The target was an AbiEi antitoxin from Balneolaceae, a transcriptional regulator of a type IV toxin-antitoxin system. Its site spanned loops and neighboring stretches of helix and strand, mixing nonpolar side chains with acidic residues and histidines.

Target sequence: MYVSKEKIDNAINVFKKHGGILRTSEALDEGIYRRTLYHMEEKGFLTKLERGVYKLSDTDMLSNPDLAIVAKKIPKAKLCLVSALDFHEMTTEIPHKVHIALPRTSRDPKLDHPPIKVYRFSGDSLTEGIEKHKVDGAEIQVYNPAKTIADCFKFRNKIGLDIAMEALAQGIEQGKASYSDIMKYAKICRVKTVIKPYLEAIAHG

Starting design, a helical minibinder of 68 residues: MKRKRKWKRRYKKLFQRAYKVASSTADIYILRKFLDALRIAIKNGNTRLIEALERAIERLIEELERRR

The predicted pose of the binder on its target:
Amino acid sequence: MYVSKEKIDNAINVFKKHGGILRTSEALDEGIYRRTLYHMEEKGFLTKLERGVYKLSDTDMLSNPDLAIVAKKIPKAKLCLVSALDFHEMTTEIPHKVHIALPRTSRDPKLDHPPIKVYRFSGDSLTEGIEKHKVDGAEIQVYNPAKTIADCFKFRNKIGLDIAMEALAQGIEQGKASYSDIMKYAKICRVKTVIKPYLEAIAHG
Amino acid sequence: MKRKRKWKRRYKKLFQRAYKVASSTADIYILRKFLDALRIAIKNGNTRLIEALERAIERLIEELERRR
């Protein structure tokens, strides 16, 4: 299969503009032909990270490859819980799976890599407190620090109370979440009574 | 807490380097197995195992770089 050097160089430049990682459909939208992608993978210019997701083999380090892949494959996902804590640097945990929030009514996404953990949110707890960020050229939705703290207390029996408590302490210590914002989202997540004693302990200690 | 933050920082750097050198999904699979073992060792605070796994991952990364 013949692909000109000019087509390969143009494709490399397109990948670089997007942070080095593209979904197949995105590459096609930028004018890269499928045969160019297949040729570049075969010749080692591209590395396949997941079905329909490619990375430049010789690109600089991606800042968060797992988040970049999830952002490309599940664009409506909202980063939550331990993965959102990690994004905000409010935890010493290293997430094994990417934690994402989806509506109760949506189908489970199919993704072989990276491993994901889907949590079902509804109403205001799904829609409130969303930030948009770019990670390796991909846009990801993530709950803000105060909302993430409230979510962690809501799901404390699944992720661990120790993780929720560390998140609360770190969010306040780092100035990323105010007491009033934490209580606002605690009301939305219906964990106001649960969080209040820990918040008071941190305030006095 | 400070030790876990340092270990996490080193973990993240190795994770990024692993994705830089991987040339296939098979490479990613192998590298992630070692990285997951490192994650567990960090969670458990097993300092000697952490150091051993970091060295093993660095050697694997160097080997993959040589093939390129």

All structures and binding effects described here were predicted by computation rather than measured in a laboratory. Each mutant was made from, and compared with, the best design so far, called the incumbent.

## Mutant 1

R17E, D36V and R39P together came out far behind in the prediction, with no reliable binding mode. In the incumbent, Arg17 had rested on target Met61, Asp36 had hydrogen-bonded to target His96, and Arg39 had lain against target Ile94 and His96. Proline may have distorted helix 2, but its effect could not be separated from the charge reversal or the loss of aspartate.

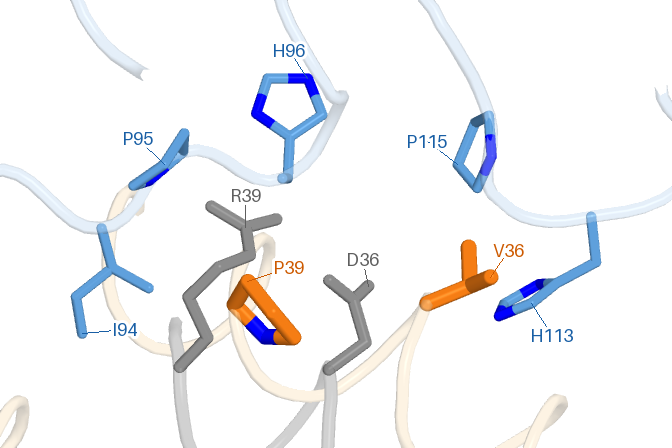
R39P and D36V near target Ile94 and His96, with old side chains gray, new ones orange and target residues blue. Each close-up shows one of several predicted models, with close polar atoms joined by dashes; the text counts only contacts that most of the models share.

## Mutant 2

T25Q with D36E came out behind. Binder Gln25 kept threonine's contact with target Lys48 and added a hydrogen bond to its backbone, whereas Glu36 only grazed target His96. The longer acid probably fitted poorly where aspartate had made a hydrogen bond, although neither substitution was tested alone.

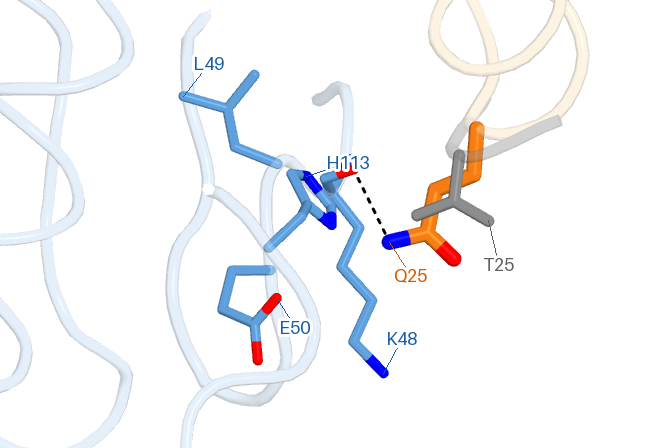
T25Q beside target Lys48, Leu49 and Glu50.

## Mutant 3

The combination of F15I, Y19D and I28V fell far behind and could not be placed confidently on the target. Binder Phe15 had covered target Pro65 and Asp66, and Ile28 had touched target Leu49. Binder Tyr19 had lain against target Leu49 and Pro65 while hydrogen-bonding to Asp66 and His113. Removing the rings plausibly stripped away nonpolar packing, and the new aspartate may have repelled target Asp66.

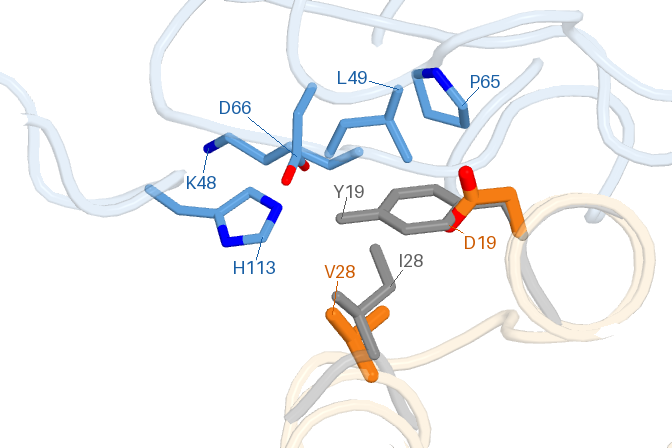
Y19D and I28V overlaid on the incumbent's pose, near target Leu49, Pro65, Asp66 and His113.

## Mutant 4

R32I alone came out far behind in the prediction. Arg32, on the binder's second helix, had formed a salt bridge with target Asp66 and leaned on His113; with isoleucine, no dependable complex emerged. A short, uncharged side chain could not replace that bridge, which likely explained the result.

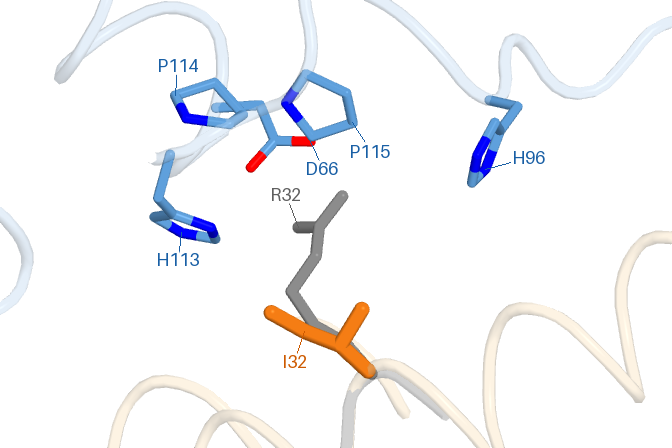
R32I overlaid on the incumbent's pose, near target Asp66 and His113.

## Mutant 5

Pairing S24T with R32L left the mutant far behind, its placement uncertain. Ser24, in a binder loop, had only brushed target Thr47 and Lys48. Leucine suits a helix better than isoleucine does, but it could no more pair with target Asp66, so the missing arginine was again the likelier cause.

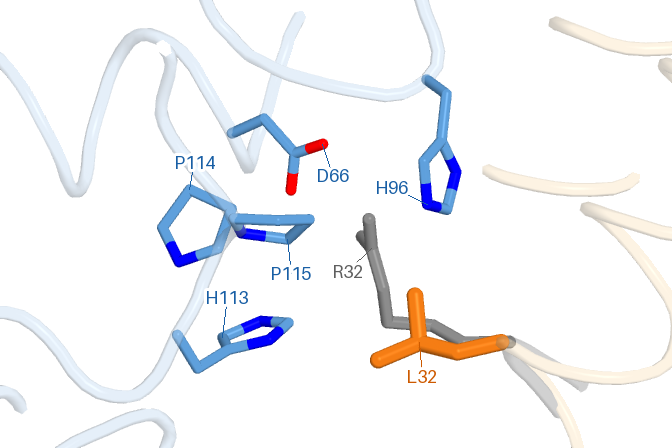
R32L superimposed on the incumbent's pose, beside target Asp66, His113 and Pro114.

## Mutant 6

Y11F, Q16Y and R17V, all in helix 1, came out far behind and gave no trustworthy pose. Binder Tyr11 had contacted target Ile94, while Gln16 and Arg17 had both met target Met61. Gln16 had also packed against target Ser63 and hydrogen-bonded to its backbone. A bulky tyrosine may not have fitted there, and valine is a poor helix former, but the individual effects remained unresolved.

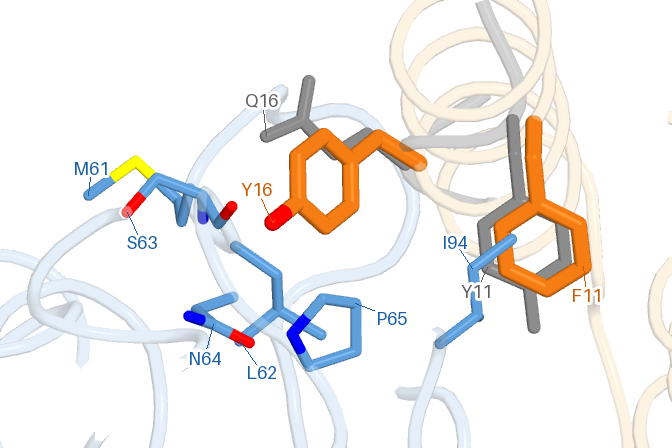
Q16Y and Y11F with target Met61, Ser63 and Ile94.

## Mutant 7

K20H came out ahead in the prediction and was carried forward. Like the lysine before it, this helix 1 histidine rested on target Met61, while binder Arg32 lost its contact with target His113. A compact, largely neutral ring may have suited methionine better than a flexible charged chain, though the contacts did not explain the gain.

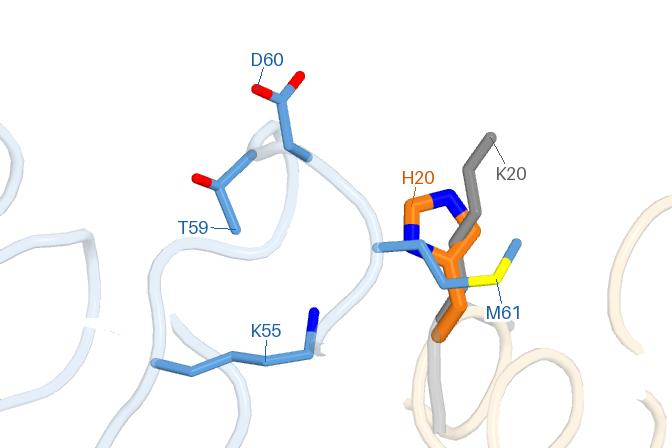
K20H beside target Met61, Asp60 and Lys55.

## Mutant 8

With K12S, Q16L and I28V, the design dropped far behind the new incumbent. Binder Ser12 lost lysine's salt bridge to target Asp86, Leu16 lost glutamine's hydrogen bond to target Ser63, and Val28 no longer packed against target Leu49. The binder also shifted, giving up the contacts of Arg17 with target Met61 and Thr25 with target Lys48, and the Tyr19 hydrogen bond to target Asp66. Together, the replaced residues had apparently held the helices in position.

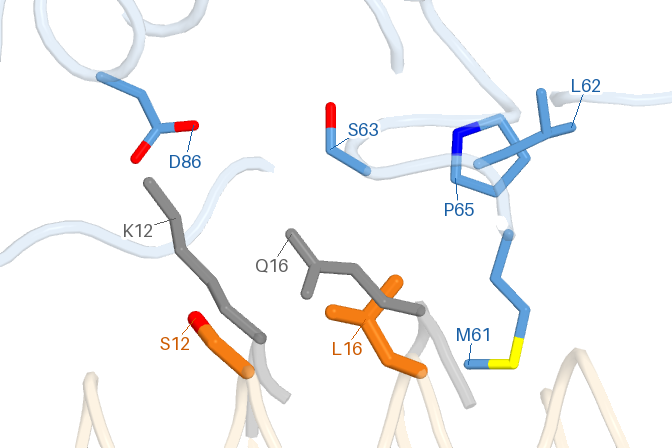
Q16L and K12S near target Met61, Ser63 and Asp86.

## Mutant 9

K12S, H20N and S24L came out far behind, without a credible docked arrangement. The substitutions removed the lysine that paired with target Asp86 and the ring on target Met61, and added bulk near target Thr47 and Lys48. This second setback involving K12S suggested that the salt bridge mattered, without isolating it.

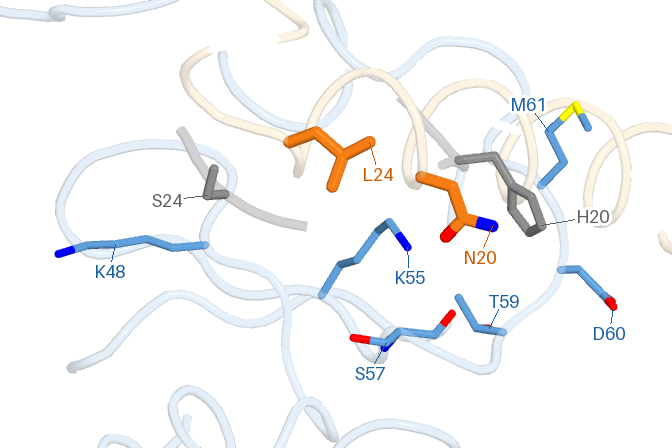
H20N and S24L overlaid on the incumbent's pose, near target Met61 and Lys48.

## Mutant 10

The prediction put Y11N with D36N far behind and left the binding mode unresolved. Binder Tyr11 had offered target Ile94 a broad nonpolar face that asparagine lacked. At binder position 36, asparagine could in principle still hydrogen-bond to target His96, but without aspartate's charge. Either change could have contributed.

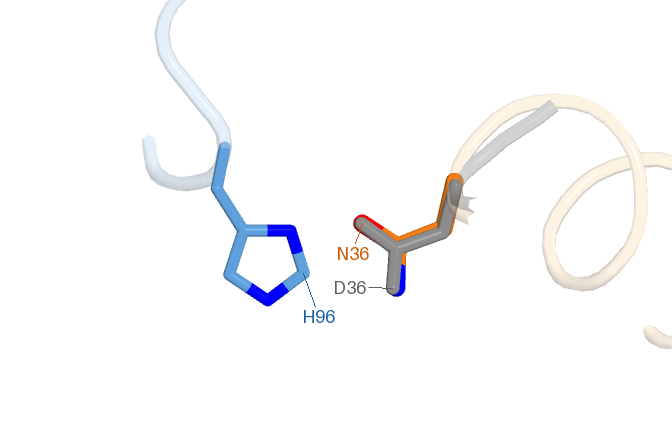
D36N superimposed on the incumbent's pose, beside target His96.

## Mutant 11

K4E and R32K came out far behind, with no reliable placement. Binder Lys4 had only skimmed target Thr92, whereas Arg32 had bridged to target Asp66 and rested on Pro114. Positive charge alone may not have replaced arginine's reach and flat guanidinium group, although the charge reversal at position 4 clouded that inference.

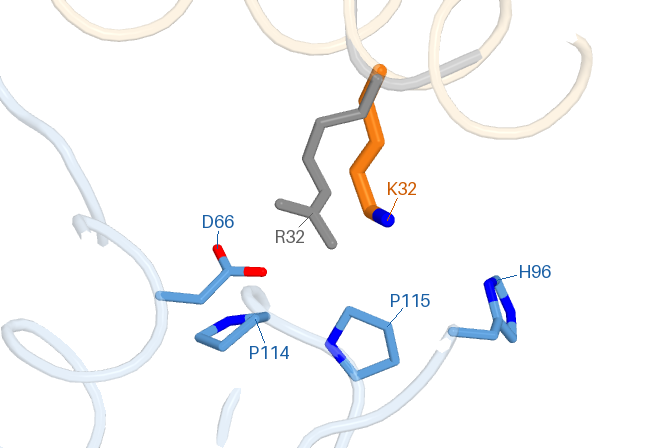
R32K overlaid on the incumbent's pose, near target Asp66 and Pro114.

## Mutant 12

On its own, R32N landed far behind, and no convincing complex was modelled. Asparagine was polar but short and neutral, unable to reproduce the salt bridge to target Asp66. Nonpolar, cationic and neutral polar replacements had now all fared poorly, pointing to a need for arginine itself.

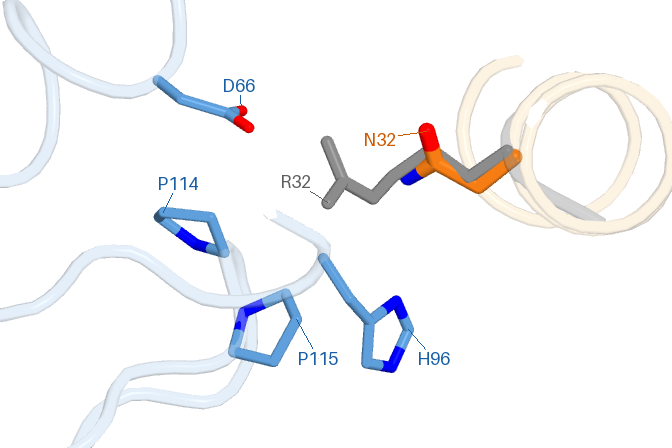
R32N superimposed on the incumbent's pose, near target Asp66, His96 and Pro114.

## Mutant 13

F15L came out about level with the incumbent and was not kept. Binder Leu15 touched target Pro65 and Asp66 more lightly than phenylalanine had, while Tyr19 gained packing against target Ile69 and Thr25 against target His113. These additions may have offset the loss of the ring.

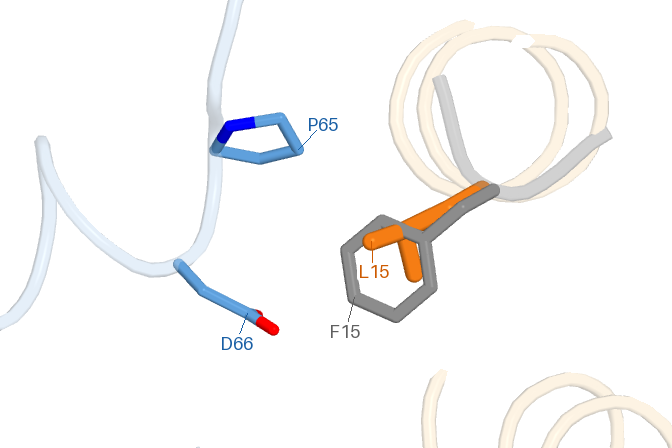
F15L beside target Pro65 and Asp66.

## Mutant 14

S23G, Y29L and R48E came out ahead, and all three entered the incumbent. In the binder's loop, Gly23 grazed target Thr47 as serine had. Leu29 in helix 2 just reached target His113, where tyrosine had made no lasting contact, and position 48 in helix 3 stayed off the interface. The contacts offered little explanation; an easier loop turn or less crowding of positive charge in the binder was possible.

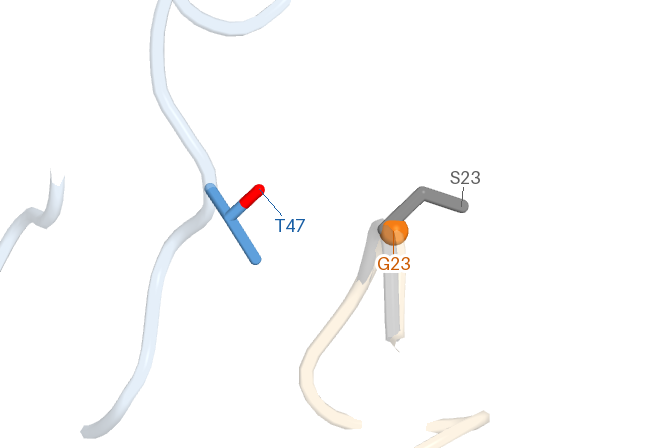
S23G near target Thr47.

## Mutant 15

R5L with A56E moved ahead in the prediction, and both were retained. At binder position 5 in helix 1, arginine's hydrogen bond to target Gln170 gave way to leucine packing against target Thr92. Binder Lys8 released that threonine, and Lys43 regained the salt bridge to target Glu93 seen in the starting design. Position 56 in helix 3 made no steady contact before or after. Leucine may have suited threonine's methyl group, but neither substitution could be credited alone.

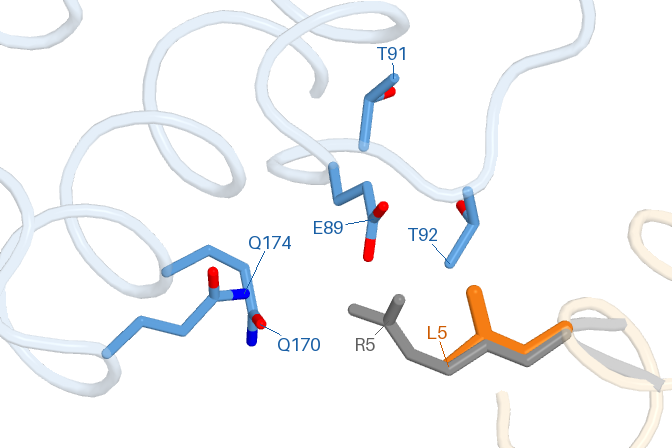
R5L near target Thr92 and Gln170.

## The resulting design

The best design carried R5L, K20H, S23G, Y29L, R48E and A56E. It came out far ahead of the starting design, with a confidently predicted interface.

Final sequence: MKRKLKWKRRYKKLFQRAYHVAGSTADILILRKFLDALRIAIKNGNTELIEALEREIERLIEELERRR

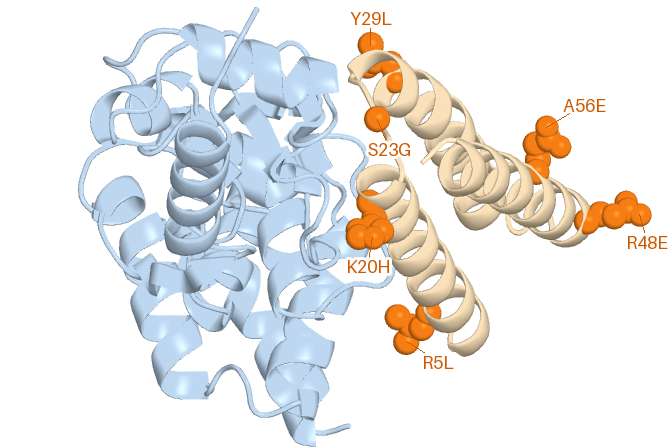
The final complex, with the target pale blue, the binder pale orange and the substituted side chains as orange spheres.

The predictions favored a binder that met the target's acids with long basic side chains. The clearest case was Arg32 opposite target Asp66; Lys8 and Lys12 likewise paired with target Asp86, and Lys43 with target Glu93. Hydrogen bonds came from Tyr19 to target Asp66, Gln16 to the backbone of target Ser63 and the short Asp36 to target His96, although these positions were changed only in combinations.

Around these polar contacts, the favored designs covered nonpolar surface, with Tyr11 and Ile42 on target Ile94, Tyr19 and Ile28 on target Leu49, and Leu5 on target Thr92. Histidine was preferred to lysine at binder position 20, against target Met61, while position 15 accepted phenylalanine or leucine. The predictions argued against replacing Arg32 and, less directly, against shortening Lys12, putting small polar residues in place of the interface tyrosines, altering Gln16 or Asp36, and introducing proline into helix 2.